Target, an acyl-CoA thioesterase from unclassified Cyanobacteriota (possibly one domain of it): MTTSTHTTATFTPDQPYSFEYDVQIFDTDCYGVIWHGAYVKWLEMGRVDMLKHLGIDLKQMSDAHDIVFPVVEQNTRFRASGRFGDRVRLTTTFRLDGYKFFFTQQVVALPGRQRPAEQLLIEAQTTVVMVNLEGRLYRKLPDILYKLLLGDG

Starting binder, a 93-residue minibinder: GARFRFDLPYGLVLIIVIEITTFRGDDGRLYRRATFIAKNYRRGEDEPLFKVTAIKDVPVDEDSRAPFARTFRPFLAEVEYLVATYQALAARQ

Folding the sequences together gives this model.
């Protein structure tokens, strides 16, 4: 075996995970502009959904495997405003490198009646680690995640 | 800009920085940049337990001067959630 199990495990999904969403009134302020809390929620949903798509259910990891996934870094940049009536696409991908998940996400407003071309609204980078329920860092990819992401390899 | 320090239970410290700067973009326009940075430390340690950064740029000729607290309030809520998470983990020690 040429790859050491204690040095690095790496994984990047073949395709990003995406969903589209019609912006609702409850996502906006009284002027119909998307409020920043809506983006924060959508970014988290994207990460949770991406992991679940790959077989990683956060509640199951906590309940059955003593693994919690706290955020250790998040950088968010607001590029443009979105409004009620926009349809948005949230795209999530990540790179697992060793024991850290490096998520990259974007929210884009799609072309439509109120905007002629696709427009980037927000981009974010989020770093997530794994700890047990007592807060001790997993400095190696736990076996359950190795099997789920890297398979029978 | 403004810098805030909060001494929290279980030996934790939260530092929040809000900065407002002006720069000229590649398009030739002047922009105002509002930056929010929150870091949570275990007291006496250099590396933070978490860091949250948010940046918003507004062209100065479109600057509403609306309070940046409204822009960053959802990030304050997220930071409070993360603090509670790390406090819960620290309490189990």
């Amino acid at each position: 075996m040429t790859t050491s199990t204690h040095t690095t495990a790496t994984f990047t999904p073949d395709q990003p995970y995406s969903f589209e969403y019609d912006v609702q009134i409850f996502d906006t302020d009284c002027y119909g502009v998307i409020w920043h809390g809506a983006y924060v929620k959508w970014l988290e949903m994207g990460r949770v959904d991406m992991l679940k798509h790959l077989g990683i259910d956060l509640k199951q990891m906590s309940d059955a495997h003593d693994i919690v996934f706290p955020v250790v870094e998040q950088n968010t940049r607001f590029r443009a405003s979105g409004r009620f009536g926009d349809r948005v696409r949230l795209t999530t991908t990540f790179r697992l490198d060793g024991y850290k998940f490096f998520f990259t996400q974007q929210v884009v407003a799609l072309p439509g009646r109120q905007r002629p071309a696709e427009q980037l609204l927000i981009e974010a980078q989020t770093t997530v680690v794994m700890v047990n329920l007592e807060g001790r860092l997993y400095r190696k990819l736990p076996d359950i995640l190795y099997k789920l992401l890297l398979g029978d390899g | 800009g403004a810098r805030f320090r909060f001494d929290l239970p279980y030996g934790l410290v939260l530092i929040i920085v809000i900065e407002i700067t002006t720069f000229r973009g590649d398009d030739g326009r002047l922009y105002r940049r509002a930056t929010f940075i929150a870091k949570n430390y275990r007291r006496g340690e250099d590396e933070p337990l978490f860091k949250v950064t948010a940046i918003k740029d507004v062209p100065v000729d479109e600057d509403s001067r609306a309070p940046f607290a409204r822009t960053f309030r959802p990030f304050l809520a997220e930071v409070e959630y993360l603090v509670a998470t790390y406090q819960a983990l620290a309490a189990r020690q």

The site centers on a target strand running from V72 to F78, flanked by helical residues H36, V40 and E44 and by loops around P70 and L133. Strand 4 of the starting binder pairs with that strand through the backbone of K51, T53 and I55. The binder's helix 1 lies alongside, reaching from target H36 to target P70 and G135.

All structures and binding effects described here are predicted by computation, and none is an experimental measurement. Each design is made from, and compared with, the best one so far, called the template. Substitutions always refer to the binder.

## Design 1: K51L and I55V

K51L and I55V, both in strand 4, are strongly disfavored by the calculation. In the template, the backbone of binder K51 hydrogen-bonds to target V72 and Q74. Binder I55 does the same with target T76 and F78 and rests against target R77. The variant cannot be placed reliably on the target. Either new residue could in principle keep the backbone bonds, so the cause is unclear, and the starting binder remains the template.

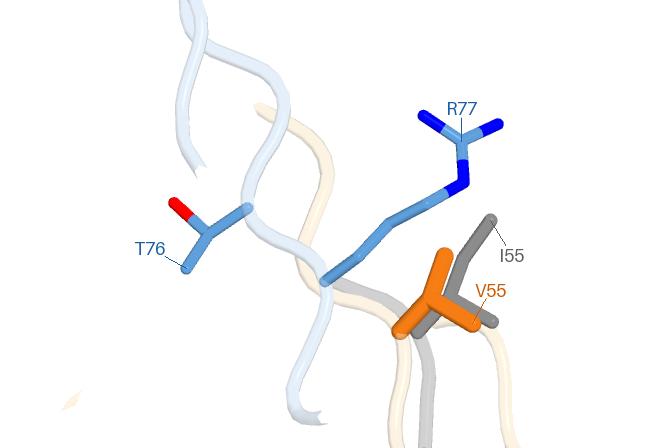
I55V beside target T76 and R77, with the old side chain in gray, the new one in orange and target residues in blue. Only one of the repeated predictions is pictured each time, with dashes for its possible hydrogen bonds; only those that persist from model to model count as bonds in the text.

## Design 2: N40L and K56L

With N40L in strand 3 and K56L in strand 4, the binder is inferior by the score. Binder position 40 has no persistent contact before or after. Binder K56 lies against target H36 and F78, whereas the shorter leucine holds neither. Binder F75 also loses target V40, T76 and F78, although binder T71 gains F78, and binder R33 comes near the like-charged target R77. Looser packing around target F78 may explain the decline.

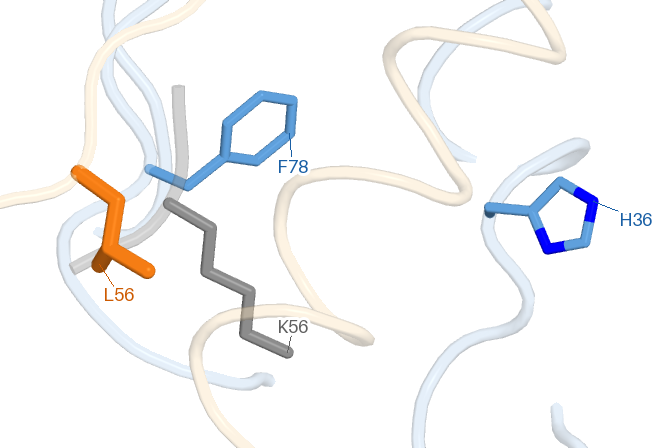
K56L with target H36 and F78.

## Design 3: P74A

P74A, in helix 1, is superior by a wide margin and becomes the template. The proline sits against target W35, H36 and G37, while the alanine keeps H36 and reaches target F78. Alanine is small and restores a backbone NH for helical hydrogen bonding, which plausibly lets the helix settle differently.

Contacts shift elsewhere too. Binder K51 and V52 gain packing on target E73 and Q74, respectively, while binder T71 leaves target H36 and binder F75 leaves target V40 and T76. The gain comes even though binder R33 now lies close to target R77.

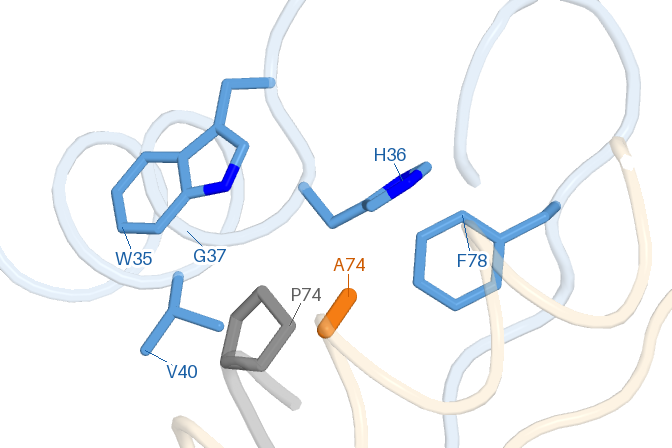
P74A among target W35, H36, G37, V40 and F78.

## Design 4: Y81K

The helix 1 substitution Y81K leaves the score essentially level. The tyrosine hydrogen-bonds to target E44 and packs against it. Lysine forms a salt bridge with E44 but also approaches the positive target R47, so attraction and repulsion may offset each other. The template keeps its tyrosine.

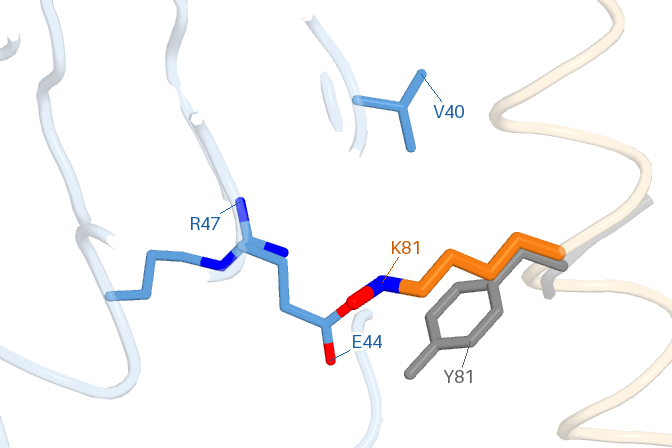
Y81K with target V40, E44 and R47.

## Design 5: L49F, E78L and R92M

The calculation heavily disfavors the combination of L49F in strand 4 with E78L and R92M in helix 1. Binder position 49 only grazes target V72 with either side chain. Binder E78 packs against target V40 and Q74, and leucine retains only Q74. Binder R92 hydrogen-bonds to the backbone of target L133, which methionine scarcely reaches. Binder V52, A54 and Y81 lose packing as well, and the decline cannot be assigned to any one substitution.

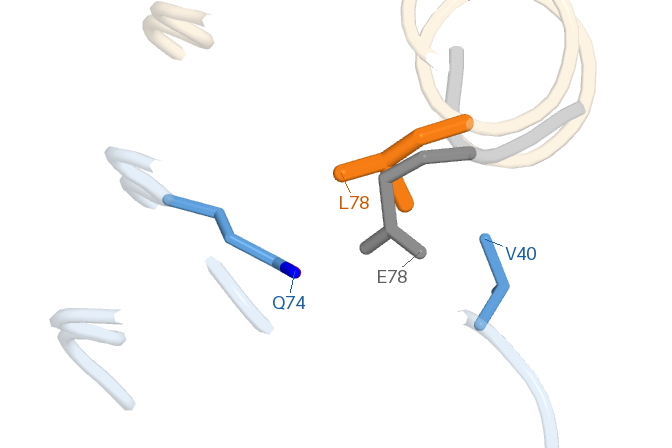
E78L with target V40 and Q74.

## Design 6: A54L and L89V

Combining A54L in strand 4 with L89V in helix 1 gives a design far inferior by the score. Binder A54 touches target F78, and leucine extends this contact to target T76. However, binder A74 loses target F78, binder E78 loses target V40, and binder Y81 no longer packs on target E44. The added bulk may push the helix away. Meanwhile, valine at 89 gives up the leucine's contact with target P70 and merely brushes target E134 and G135.

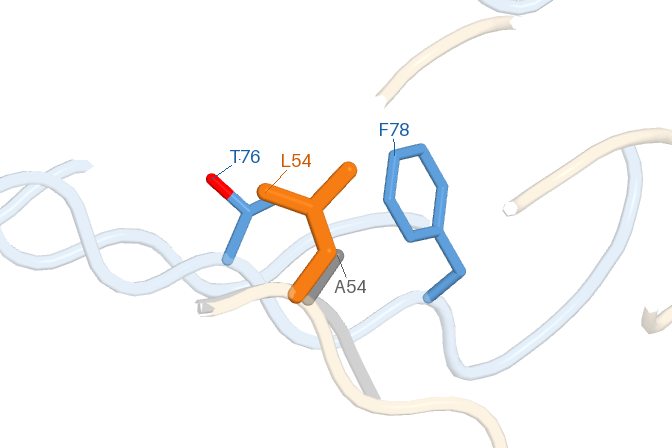
A54L with target T76 and F78.

## Design 7: K56F and R92Y

K56F in strand 4 and R92Y in helix 1 are together markedly disfavored. In this template, binder K56 packs against target F78 and hydrogen-bonds to its backbone. Phenylalanine contacts target F78 and R79 without that bond. Likewise, tyrosine at 92 lies against target L133 and E134 but lacks the arginine's bond to the L133 backbone. Binder A54 also loses target F78. Aromatic packing appears to be a poor exchange for these polar contacts.

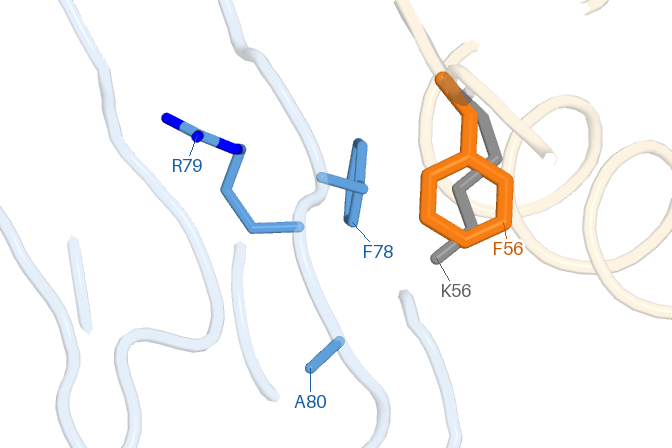
K56F with target F78, R79 and A80.

## Design 8: T53I, A54L and A77G

T53I and A54L in strand 4, with A77G in helix 1, yield a greatly inferior score. Isoleucine at 53 preserves the backbone pairing with target Q74 and T76 and the packing on target N75, but lacks threonine's hydroxyl and loses the hydrogen bond to N75. Binder L54 again adds target T76 to its F78 contact, and again binder Y81 loses its packing on target E44.

The faint contact of binder position 77 moves from target G37 and V40 to H36, and binder R73 gains a backbone-mediated hydrogen bond with H36. Glycine may also destabilize the helix, so any of the three substitutions could contribute.

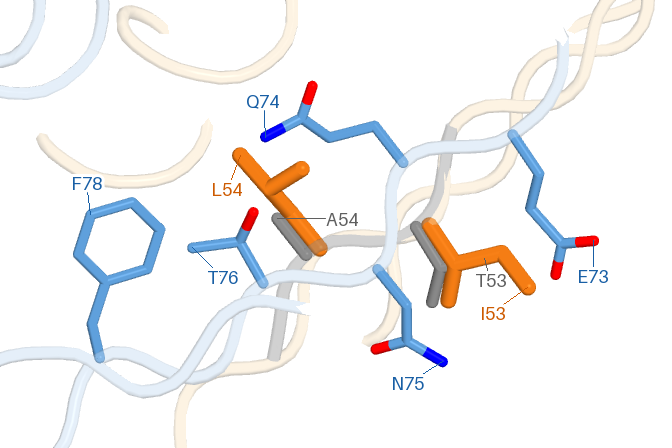
T53I and A54L with target E73, Q74, N75, T76 and F78.

## Design 9: E78R

On its own, E78R in helix 1 is sharply disfavored by the calculation. The glutamate fits against target V40 and Q74, but with arginine no dependable binding arrangement is predicted. A likely inference is that a large, positive side chain does not suit this partly hydrophobic spot, with target R47 nearby.

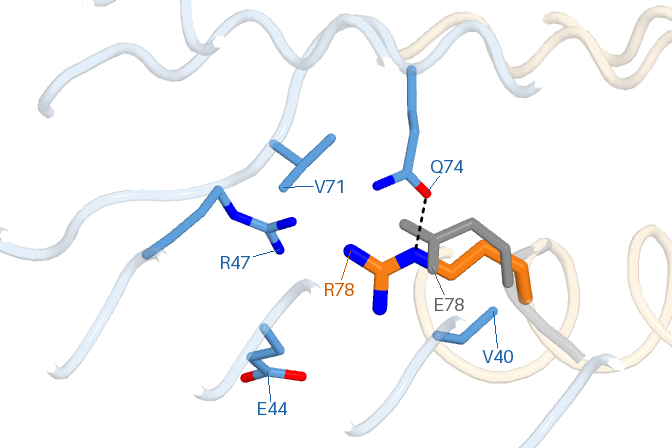
E78R with target V40, E44, R47, V71 and Q74.

## Design 10: F50T and R92E

A design carrying F50T in strand 4 and R92E in helix 1 scores far below the template. Threonine still touches target V72, though it offers less hydrophobic surface than phenylalanine. Glutamate at 92 cannot donate arginine's hydrogen bond to the target L133 backbone and is left almost out of contact. Binder Y81 also stops packing on target E44. The effects of the two substitutions are not separable.

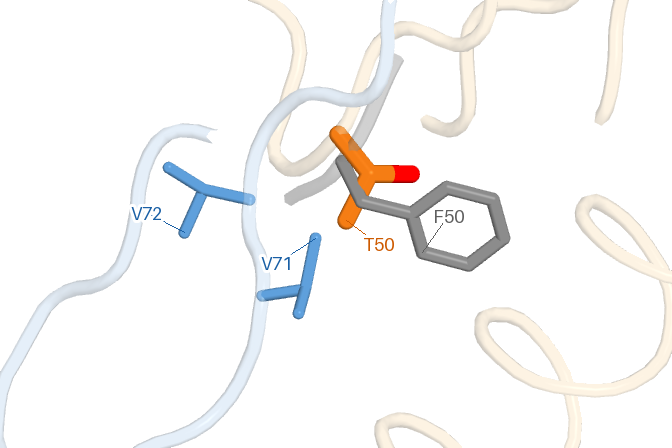
F50T with target V71 and V72.

## Design 11: R33E and L82H

R33E in strand 3 and L82H in helix 1 are favored by the calculation, and both enter the template. Reversing the charge at binder position 33 turns a repulsion with target R77 into a salt bridge. Histidine at 82 keeps the leucine's packing on target V71 and adds a hydrogen bond to target Q74. Binder E78 gains a hydrogen bond to target T76, while binder K51 and V52 lose their packing on target E73 and Q74. Both substitutions look chemically helpful, but neither is tested alone.

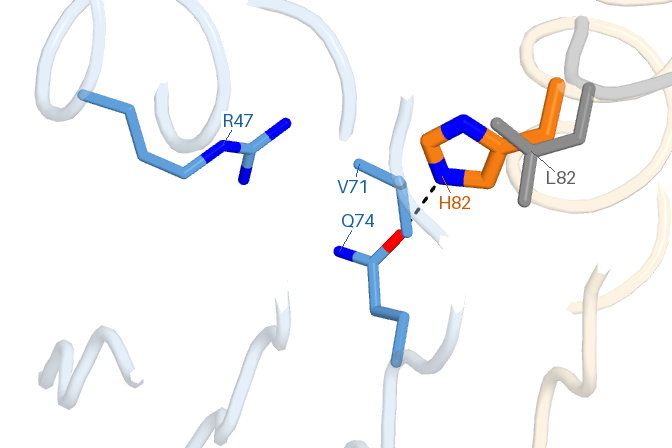
L82H with target R47, V71 and Q74.

## Design 12: Y81N

The calculation is largely indifferent to Y81N in helix 1. Asparagine keeps the hydrogen bond to target E44 and gives up the ring's packing. Together with the lysine result, this suggests that an aromatic residue is not needed here. The template is unchanged.

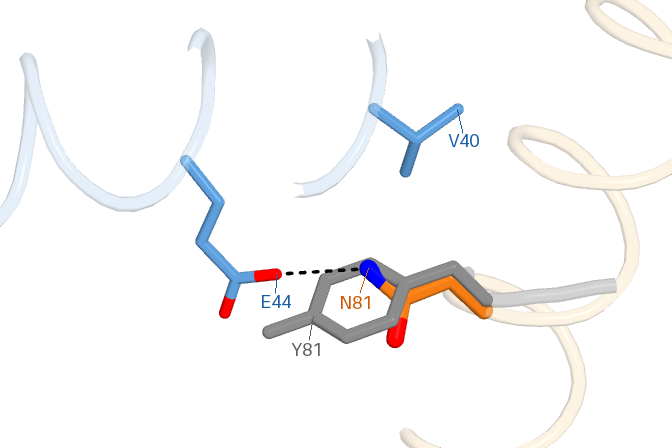
Y81N with target V40 and E44.

## Design 13: F50W and L89M

F50W in strand 4, paired with L89M in helix 1, is inferior by the score. Tryptophan contacts target V72 just as phenylalanine does, with no new partner. Binder L89 lies against target V131 in this template, whereas methionine lies against target P70, and binder R92 loses its packing on target L133. A weaker hold on that target loop is a possible cause.

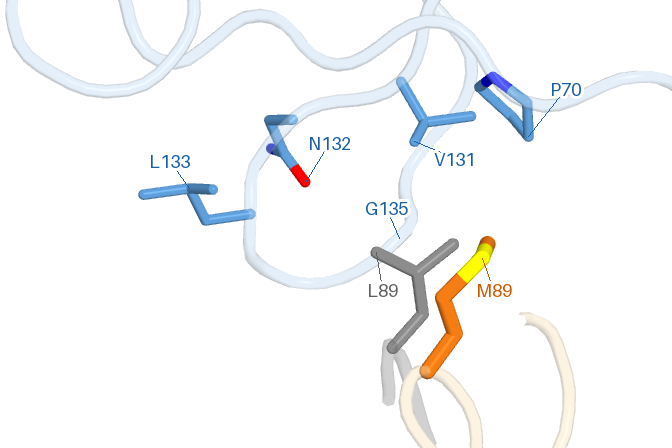
L89M with target P70, V131, N132, L133 and G135.

## Design 14: R73L

R73L, in helix 1, is neutral by the score and is not adopted at this step. Both side chains rest against target H36, so the arginine's charge seems to contribute little.

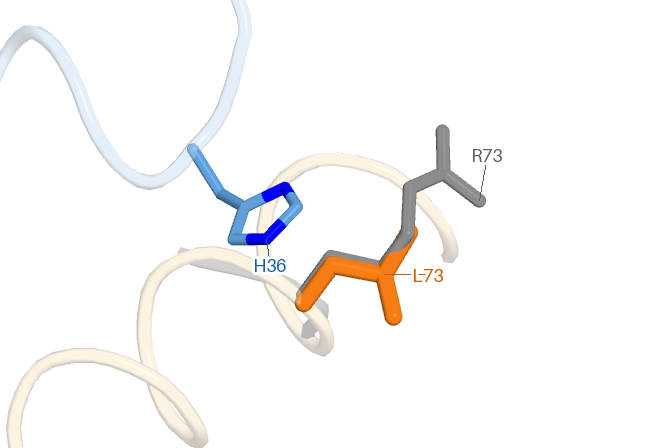
R73L with target H36.

## Design 15: R73L, E78M and Y81T

Three helix 1 substitutions, R73L, E78M and Y81T, are jointly superior by the score and pass into the template. Binder E78 contacts target V40 and hydrogen-bonds to target T76. Methionine trades that bond for packing across target V40, Q74 and T76. Binder L73 now has no lasting contact with target H36, and T81 only skims target E44, without the tyrosine's bond or packing.

Since R73L alone and the other substitutions at 81 are neutral, the flexible, uncharged methionine is the likeliest source of the gain, although no design isolates it.

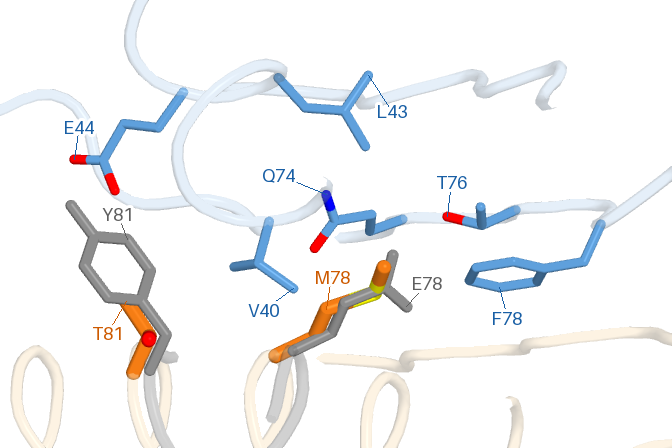
E78M and Y81T with target V40, L43, E44, Q74, T76 and F78.

## Design 16: F4W, V52L and M78K

The calculation strongly disfavors F4W in strand 1 combined with V52L in strand 4 and M78K in helix 1. In the template, binder F4 has no stable target contact, binder V52 grazes target Q74, and binder M78 spans target V40, Q74 and T76. The variant yields no trustworthy model of the complex. This echoes E78R and suggests that positive charge is unsuitable at 78, though the two enlarged strand residues could also be responsible.

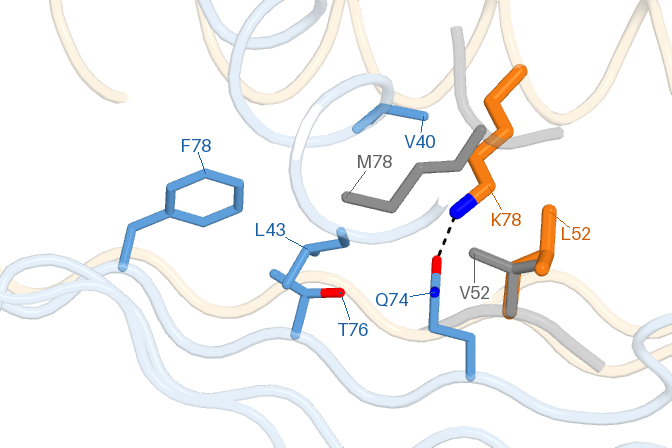
M78K and V52L with target V40, L43, Q74, T76 and F78.

## The resulting binder

Design 15 is the best overall and is far superior to the start by the score, with a confidently predicted interface. It carries R33E, R73L, P74A, E78M, Y81T and L82H.

Final sequence: GARFRFDLPYGLVLIIVIEITTFRGDDGRLYREATFIAKNYRRGEDEPLFKVTAIKDVPVDEDSRAPFARTFLAFLAMVETHVATYQALAARQ

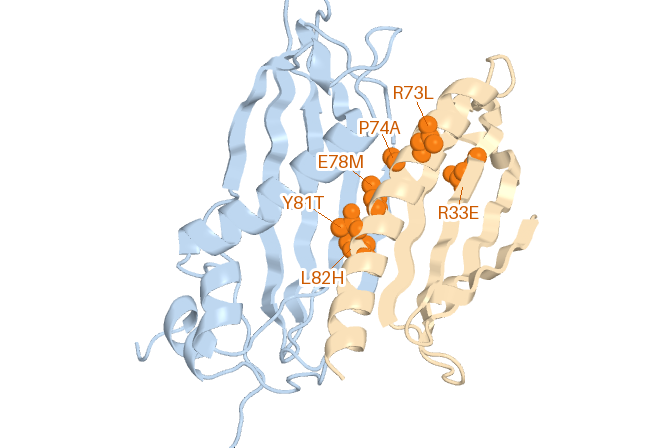
The final complex, with the target in pale blue, the binder in pale orange and side chains that differ from the start as orange spheres.

## What the predictions favor

The modelled interface rests on backbone pairing of binder K51, T53 and I55 with target V72 to F78. Along that strand, the predictions favor keeping F50 against target V72, a hydrogen-bonding threonine at 53 for target N75, a small residue at 54, and lysine at 56 to bond with the backbone of target F78 and R79. Target R77 is best met with acidic side chains, supplied by binder E33 and D57.

On the binder's helix, the clearest preference is alanine over proline at 74, against target H36 and F78. The best design also has methionine at 78 across target V40, Q74 and T76, and histidine at 82 to touch target V71 and bond to Q74. Binder Y86 holds target P70 and V71, while binder L89 and R92 engage the target loop around L133. Binder positions 73 and 81 tolerate change.

The calculations argue most directly against positive charge at binder position 78. Added bulk at 54 and replacement of F50, K56, L89 or R92 also accompany inferior scores, though always alongside other substitutions.